# Changing an antibody Fv against a bacterial antitoxin

The target is an antitoxin Xre/MbcA/ParS toxin-binding domain-containing protein from Gammaproteobacteria.

Target sequence: MEDITAVERVLGFEHSERSSVLLMAERIQRGFPVNTLMHLQRAVAPGDKGFVHRIVARPTLQRRRKMRQPLNPHDSEKAHRVARAWTAAVRVYQDDETARAFLERKHPLFDDQAPMAVAMQNSAGLEAVEDLLGRLEHGSAL

Starting Fv, numbered sequentially along each chain: VH: EVQLQESGPSLVKPSQTLSLTCSVTGDVIKVKSLSWIRKFPGNKLEYMGYIFKNGRTFYHPSLKSRISITRDTSKNQHYLQLSSVTTEDTATYYCANRLGDYWGEGTLVTVSA VL: DIVLTQSPATLSVTPGDSVSLSCRASQSVMNLLHWYQQKSHESPRLLIKYASELESGIPSRFSGSGSGTDFTLSINSVETEDFGMYFCQQILGNPLTFGGGTKLEIK

The predicted pose of the binder on its target:
């Protein structure tokens, strides 16, 4: 099970007693604040300010900032998948450096793609990454 | 700067429980997890298991029925218990953080009647 | 378990020689592979992390390469202090495992 609180923390949302999967779904539908990407970059790739443009193209992000608009639901959902993949890797390895190394190195099970890139593509990709992490945590054969 | 030190008996009889302590001193915040590793005669290393700062553990499957790794955060101490030992458990036992950049000095434990 | 096979088991060299030690994994470990040195009566010492990153304080004559299943530790111009055991370790998945080691000894 994903730790909703840990995912909220990575995205810069305050935890509340009403935190739930449904509340997160509502946040995605309304669109995340642009600042969510800065929280995510500081956690996932602190030395790579360009990381956010793997989630939202530079022209699009510049426009959202200028117009003081939130991210659209599609980009918000992608940011959420990045936060979930990160949180899952950190839960397994309990070390940011190791979690980052796992997520950003190519893996043959993902057709030589990095697990983070696969998680960014769609929900099935995220599920595949979460499944691999579960097998690595519990010592199941790959 | 972090120091790890193993302590405990150097001789244990078969069928008894081997109990070791790892004391962590210095910049203890840098040790986020603690592992127990042993080196057998013949230079084979075995990763026995580890405990994270949040208390979650992992144990090598071959040892799972006999091993316990615990800690006392107020004393900065971690503990290994290995029950029902045999002569095949004779080894040098190390504590180390999981990342492998800090190791204790190691302690030889001989299991002999 | 992810098995790490190191070769050769023993490597006899003269100081000044350059050498390469092999570590092969039974399945991909990506770059999540560390190298250790252990001299007689000492604890293991981390040399290389993540396949190729030199640990702070380790001489630059040591280097690591490889990804996936095939990894190499190289020592350029072996010094007398380098003789001892060398181990690889994978940190991708539980149980964490070590290779069987390579003994580097004086010819």
């Amino acid at each position: 099970m994903e730790d909703i609180t840990a995912v909220e923390r990575v995205l810069g949302f305050e935890h509340s007693e009403r935190s739930s999967v449904l509340l997160m779904a509502e946040r995605i539908q309304r669109g995340f604040p642009v600042n969510t990407l800065m929280h995510l970059q500081r956690a996932v790739a602190p030395g790579d300010k360009g990381f956010v443009h793997r989630i939202v193209a530079r022209p699009t992000l510049q426009r959202r900032r200028k117009m003081r608009q939130p991210l659209n639901p599609h980009d918000s959902e992608k940011a959420h998948r990045v936060a979930r993949a990160w949180t899952a890797a950190v839960r397994v390895y309990q070390d940011d450096e190791t979690a980052r190394a796992f997520l950003e190195r190519k893996h043959p099970l993902f057709d030589d793609q990095a697990p983070m890139a696969v998680a960014m593509q769609n929900s099935a990709g995220l599920e595949a990454v979460e499944d691999l992490l579960g097998r690595l945590e519990h010592g199941s054969a790959l | 700067e972090v120091q790890l030190q193993e302590s405990g008996p150097s001789l244990v009889k078969p069928s008894q429980t081997l109990s070791l302590t790892c004391s962590v001193t210095g910049d203890v915040i840098k040790v986020k997890s603690l592992s127990w590793i042993r080196k057998f005669p013949g230079n084979k290393l075995e990763y026995m298991g580890y405990i994270f700062k949040n208390g979650r553990t992992f144990y090598h499957p071959s040892l799972k029925s006999r091993i316990s790794i615990t800690r006392d955060t107020s004393k900065n101490q971690h503990y290994l218990q290995l029950s029902s030992v045999t002569t095949e458990d004779t080894a040098t036992y190390y504590c180390a953080n999981r990342l492998g950049d800090y190791w204790g000095e190691g302690t030889l434990v001989t299991v002999s009647a | 378990d992810i098995v790490l096979t190191q070769s050769p088991a023993t490597l006899s060299v003269t100081p000044g020689d350059s050498v390469s030690l092999s570590c092969r994994a039974s399945q991909s470990v990506m770059n999540l592979l560390h190298w250790y040195q252990q001299k007689s009566h000492e604890s293991p010492r981390l040399l290389i992390k993540y396949a190729s990153e030199l640990e702070s304080g380790i001489p630059s004559r040591f280097s690591g390469s490889g990804s996936g299943t095939d990894f190499t530790l190289s020592i350029n111009s072996v010094e007398t202090e380098d003789f001892g055991m060398y181990f690889c370790q994978q940190i991708l998945g539980n149980p964490l495992t070590f290779g069987g080691g390579t003994k580097l000894e004086i010819k």

All structures and binding outcomes here are computed predictions, not measurements.

## Heavy R98M / light Y50E

Heavy Arg98 hydrogen-bonds to the backbone of target Tyr93. Light Tyr50 lies against target Glu97, Thr98 and Ala101, hydrogen-bonding to Thr98. Does the Fv bind better with methionine and glutamate in their places?

Prediction: No, much worse. No reliable pose emerges. Repulsion between light Glu50 and target Glu97 is plausible, but either change could be responsible.

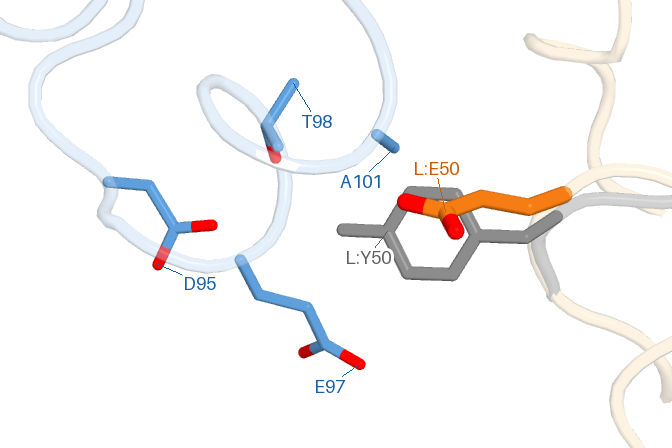
Light Y50E overlaid on the earlier pose, with the old side chain gray, the new one orange, and target Asp95, Glu97, Thr98 and Ala101 blue. Here and below, any dashes link polar atoms that lie close in one sampled model; the text follows the consensus of the predictions, so the two can differ.

## Light Y50W/N94M

Light Tyr50 rests on a target helix, while light Asn94 hydrogen-bonds to the backbones of target Leu136 and Glu137. Would this mutant beat the running best, still the starting design?

Prediction: Probably not; it would fall far short. Tryptophan keeps the packing but bonds to target Glu97 instead of Thr98. Methionine keeps only the backbone bond to target Leu136 and leans on Glu137. Heavy Phe52 leaves target Tyr93, suggesting that the bulkier pair shifts the fit.

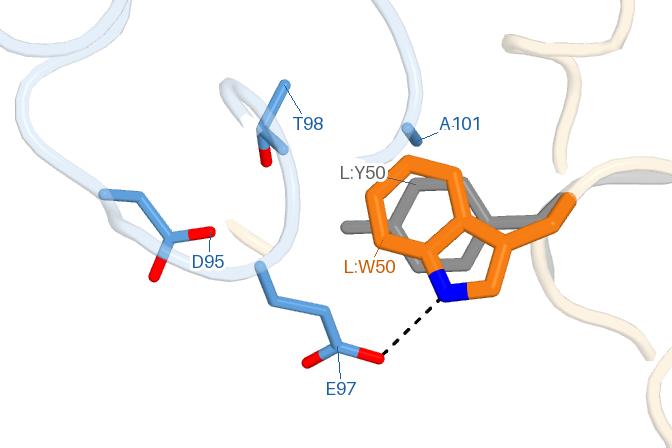
Light Y50W with target Glu97, Thr98 and Ala101.

## Light Y50F/N94D

These changes remove the hydroxyl from light Tyr50, beside target Thr98, and the amide from light Asn94, beside target Glu137. Which way does binding move?

Prediction: Downward. Phenylalanine preserves the packing, but both positions lose their hydrogen bonds, and heavy Phe52 and Arg98 lose contacts with target Tyr93. Together these losses may explain the decline.

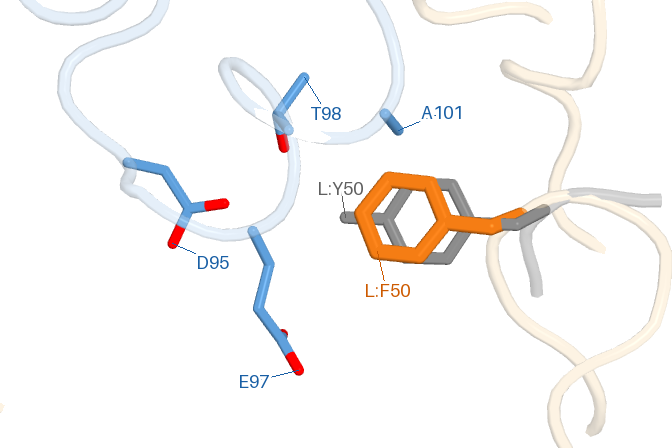
Light Y50F with target Glu97, Thr98 and Ala101.

## Light L32I

Light Leu32, in CDR-L1, sits against target Ala101 and Phe102. Does isoleucine help, hurt or make no difference?

Prediction: It helps, and this mutant becomes the running best. Isoleucine touches the same residues, and heavy Arg98 loses its bond to target Tyr93, so the contacts do not explain the gain. Branching nearer the backbone may suit this hydrophobic patch.

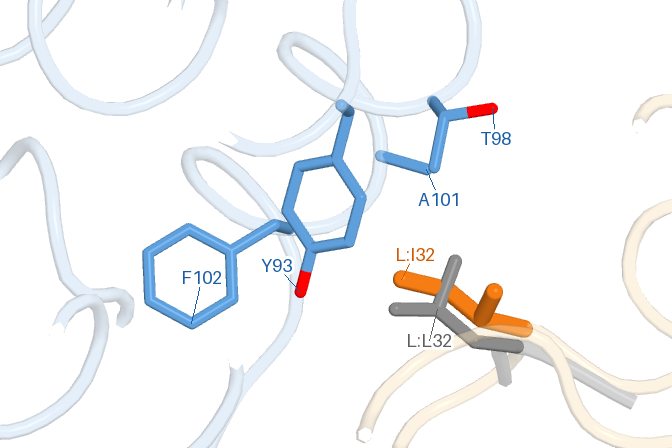
Light L32I with target Tyr93, Thr98, Ala101 and Phe102.

## Heavy S33N

Heavy Ser33, in CDR-H1, has no consistent contact with the target. Does asparagine leave binding intact?

Prediction: No, it impairs binding severely. Asparagine bonds to the backbone of target Gln94, but heavy Phe52 comes off target Tyr93. The new bond may cost more valuable packing.

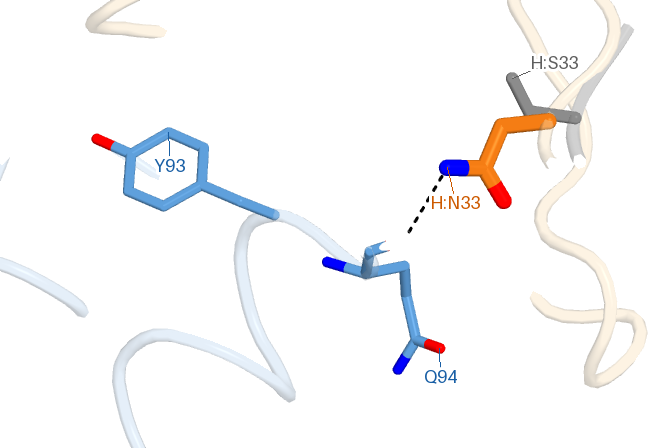
Heavy S33N with target Tyr93 and Gln94.

## Heavy F58M / light I32V

Heavy Phe58, in CDR-H2, grazes target Glu137, and light Ile32 covers target Ala101 and Phe102. Is binding better with methionine and valine?

Prediction: No, far worse. The complex cannot be modelled with confidence. Valine may underfill the patch, though its effect cannot be separated from methionine's.

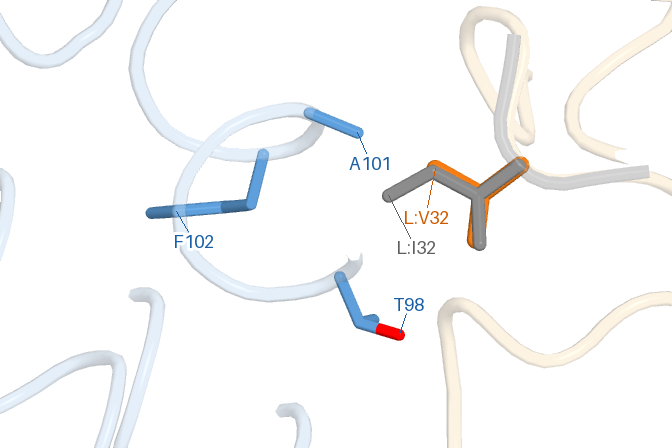
Light I32V overlaid on the earlier pose, with target Thr98, Ala101 and Phe102.

## Light M30K

Light Met30, in CDR-L1, nestles among target Phe102, Arg105, His107 and Pro115. Would a lysine mutant beat the running best?

Prediction: Probably not; it would trail badly. The Fv finds no convincing placement, probably because a positive charge is costly in a partly hydrophobic pocket beside target Arg105.

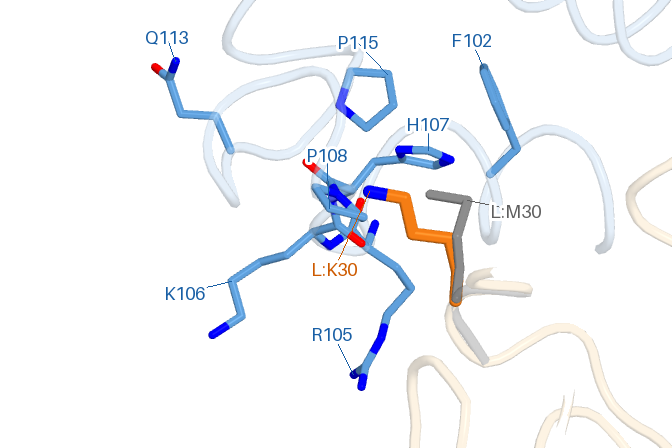
Light M30K overlaid on the earlier pose, with target Phe102, Arg105, His107 and Pro115.

## Heavy R56Y/R98S

Heavy Arg56 forms a salt bridge with target Glu137 and bonds to the backbone of target Arg91, close to that residue's positive charge. Heavy Arg98 now only brushes target Tyr93. Which way does binding go when both are replaced?

Prediction: Sharply downward. There is no dependable pose to inspect. Tyrosine cannot form the salt bridge, a likely cost, but serine may contribute too.

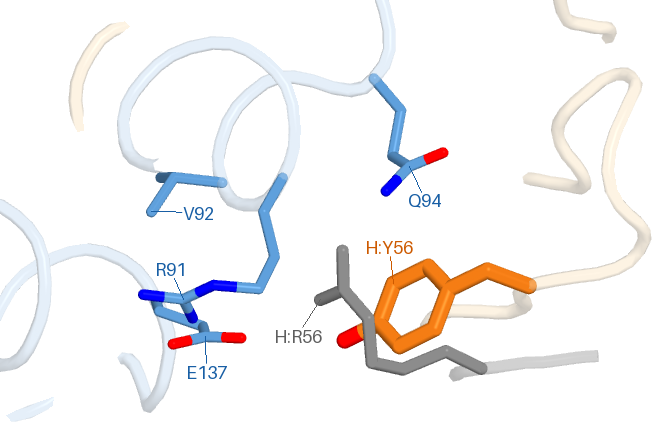
Heavy R56Y with target Arg91, Val92, Gln94 and Glu137.

## Light S28W

Light Ser28 touches Pro108 in a target loop. Is tryptophan helpful, harmful or neutral?

Prediction: Harmful. It contacts target His107 and Pro108 and bonds to the backbone of Lys106, while light Gln27 loses target Leu142. These contacts offer no clear explanation for the drop.

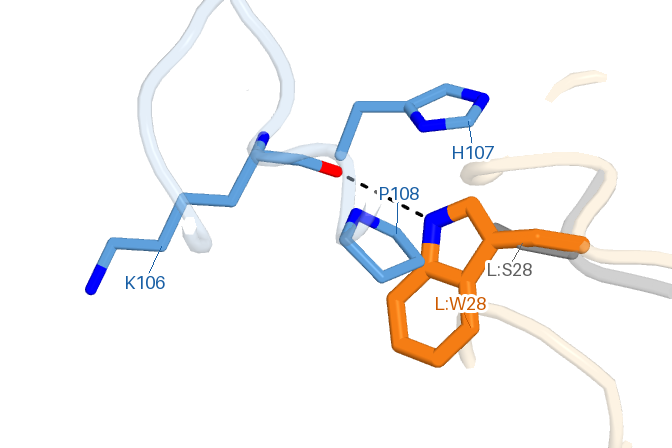
Light S28W with target Lys106, His107 and Pro108.

## Heavy L99Y / light N31D

Heavy Leu99, in CDR-H3, rests against target Asp95, and light Asn31 against target Arg105. Does binding hold up with tyrosine and aspartate?

Prediction: No, it suffers greatly. Yet tyrosine adds a bond to the backbone of target Tyr93, and light Asp31 and Glu53 both form salt bridges with target Arg105. The contacts do not account for the loss; stripping water from the new polar groups might.

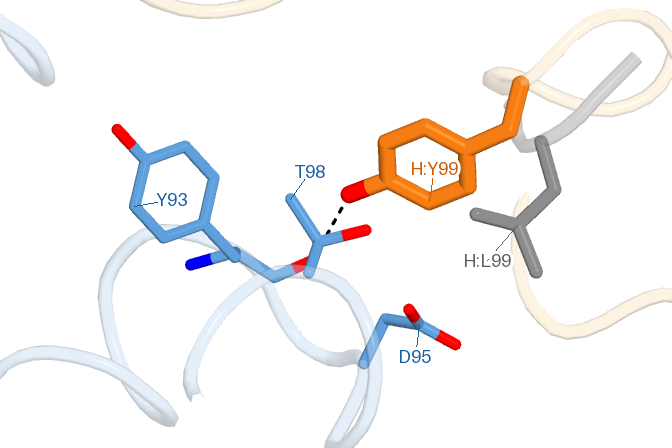
Heavy L99Y with target Tyr93, Asp95 and Thr98.

## Light M30F

Light Met30 occupies the pocket formed by target Phe102, Arg105, His107 and Pro115. Does the Fv bind better with phenylalanine there?

Prediction: No, worse. The ring reaches the same residues, while light Ser28 trades packing against target Pro108 for a bond to His107. The pocket may prefer a flexible, uncharged chain to a rigid ring.

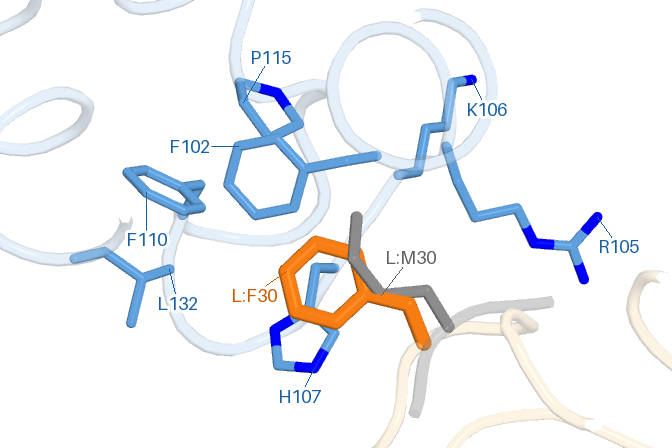
Light M30F with target Phe102, Arg105, His107 and Pro115.

## Heavy L99Y / light Y50S

Heavy Leu99 meets target Asp95, and light Tyr50 spans target Glu97, Thr98 and Ala101. Would this mutant outdo the running best?

Prediction: Probably not; it would lag far behind. Heavy Tyr99 still meets target Asp95, but serine seems too short to reach the helix. At target Tyr93, heavy Arg98 gains contact as heavy Phe52 loses it. Both mutants carrying heavy L99Y fare badly, though neither isolates it.

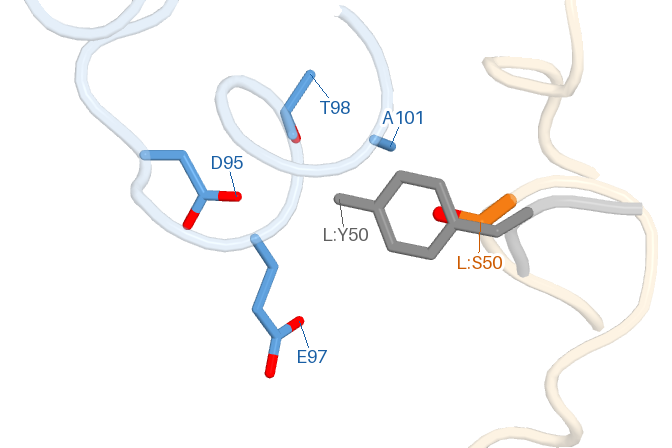
Light Y50S with target Asp95, Glu97, Thr98 and Ala101.

## Light Y50K

Here the only change is to light Tyr50, the CDR-L2 residue bonded to target Thr98. In which direction does lysine move binding?

Prediction: Downward. Lysine forms a salt bridge with target Glu97, which apparently does not repay the loss of tyrosine's packing and hydrogen bonds.

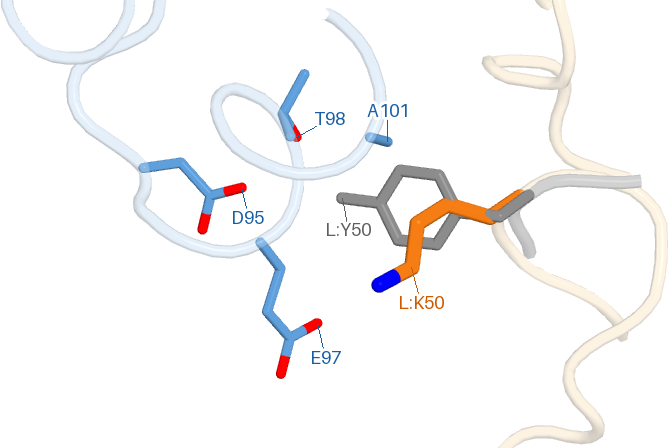
Light Y50K with target Asp95, Glu97, Thr98 and Ala101.

## Light Y50K/G93L

Lysine again replaces light Tyr50 on the target helix, and leucine replaces light Gly93, which skims target Leu136 from CDR-L3. Does the pair help, hurt or do neither?

Prediction: It hurts badly, leaving no trustworthy pose. Lysine alone costs less, so leucine probably adds harm, perhaps by crowding a loop that needs glycine's small size or flexibility.

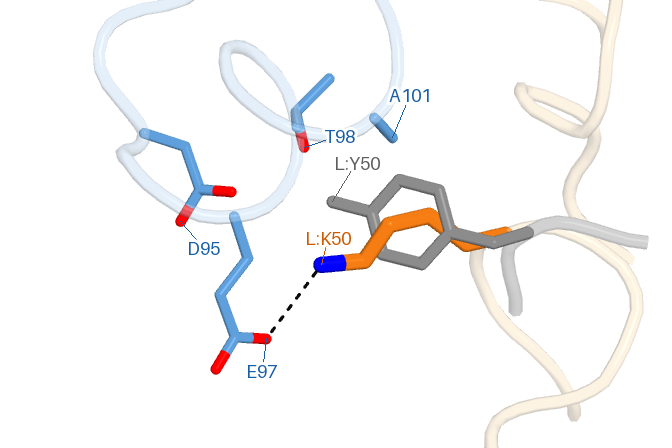
Light Y50K in the double mutant, with target Glu97 and Thr98.

## Heavy N54D / light Y50R

Heavy Asn54, in CDR-H2, is only just in reach of target Gln94, while light Tyr50 covers target Glu97, Thr98 and Ala101. Do aspartate and arginine leave binding intact?

Prediction: Yes, and they improve it, so both join light L32I in the running best. Aspartate stays peripheral, light Arg50 lies against target Glu97, and heavy Arg56 gains packing with target Arg91. Arginine's broad, flat, charged end may suit this acidic stretch better than lysine's tip, but neither change can be credited alone.

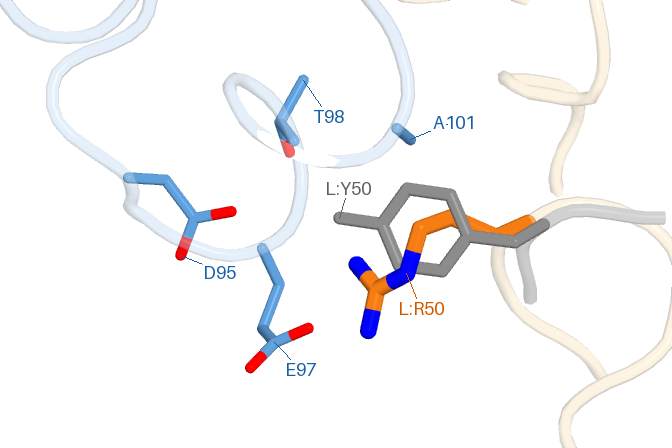
Light Y50R with target Asp95, Glu97, Thr98 and Ala101.

## Heavy F58L / light I32L

Heavy Phe58 lightly touches target Glu137 and His138, and light Ile32 now contacts target Thr98, Ala101 and Phe102. Is binding better with leucine at both?

Prediction: No, worse. Heavy Leu58 packs against both of those target neighbors, and light Arg50 gains a salt bridge to target Asp95. Light Leu32, however, exchanges target Thr98 and Ala101 for Tyr93. Undoing the earlier favorable change plausibly contributes.

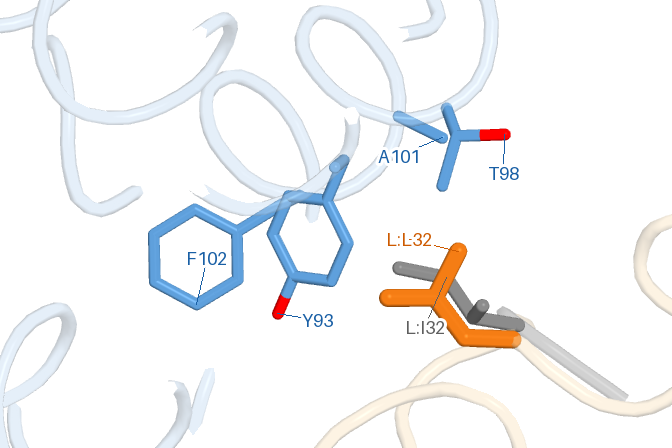
Light I32L with target Tyr93, Thr98, Ala101 and Phe102.

## Heavy F58E

Heavy Phe58 sits at the fringe of target Glu137 and His138. Would a glutamate mutant beat the running best?

Prediction: Probably not; it would fall far short. Glutamate contacts both and hydrogen-bonds to target His138, but repulsion from Glu137 likely outweighs that gain.

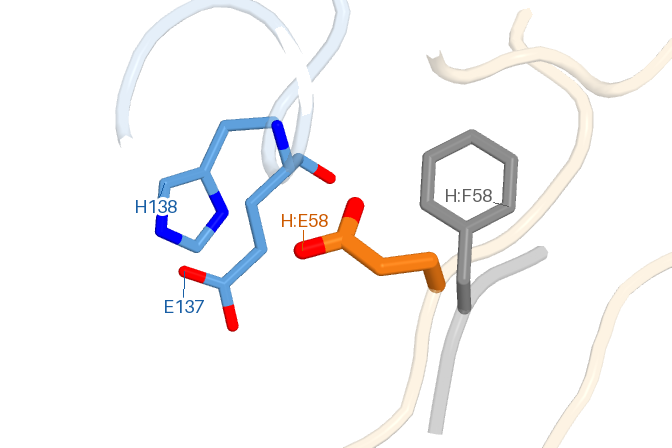
Heavy F58E with target Glu137 and His138.

## Heavy N54D / light L32I/Y50R

The best design overall carries these three changes. Its interface is modelled with confidence, and it is predicted to bind far better than the starting Fv.

Final sequences: VH: EVQLQESGPSLVKPSQTLSLTCSVTGDVIKVKSLSWIRKFPGNKLEYMGYIFKDGRTFYHPSLKSRISITRDTSKNQHYLQLSSVTTEDTATYYCANRLGDYWGEGTLVTVSA VL: DIVLTQSPATLSVTPGDSVSLSCRASQSVMNILHWYQQKSHESPRLLIKRASELESGIPSRFSGSGSGTDFTLSINSVETEDFGMYFCQQILGNPLTFGGGTKLEIK

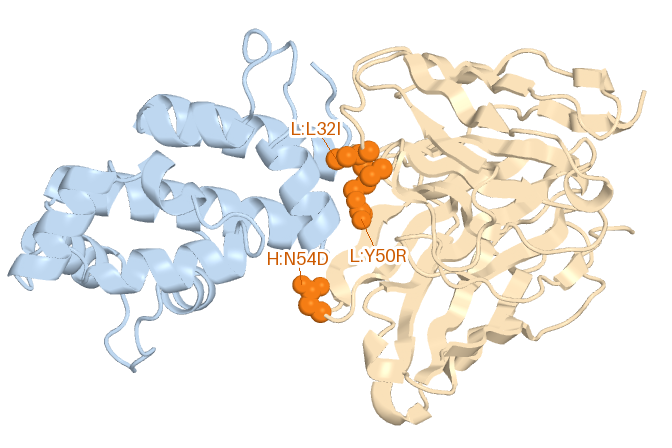
The final complex, with the target pale blue, the Fv pale orange and the changed side chains as orange spheres.

## What this target wants from a binder

The predictions favor closely fitted aliphatic side chains around target Phe102: flexible methionine at light 30 and isoleucine at light 32, alongside light Leu92. For the acidic stretch at target Glu97, they favor light Arg50, in combination with heavy Asp54.

The modelled interface also rests on heavy Arg56 pairing with target Glu137, light Asn94 bonding to the target backbone, heavy Phe52's ring against target Tyr93, and heavy Leu99 against target Asp95.

The predictions disfavor lysine or phenylalanine at light 30, lysine at light 50, glutamate at heavy 58, and the larger side chains tried at light 28, heavy 33 and probably light 93. An extra hydrogen bond or salt bridge is a poor guide on its own, since several mutants gain one and are still predicted to bind worse.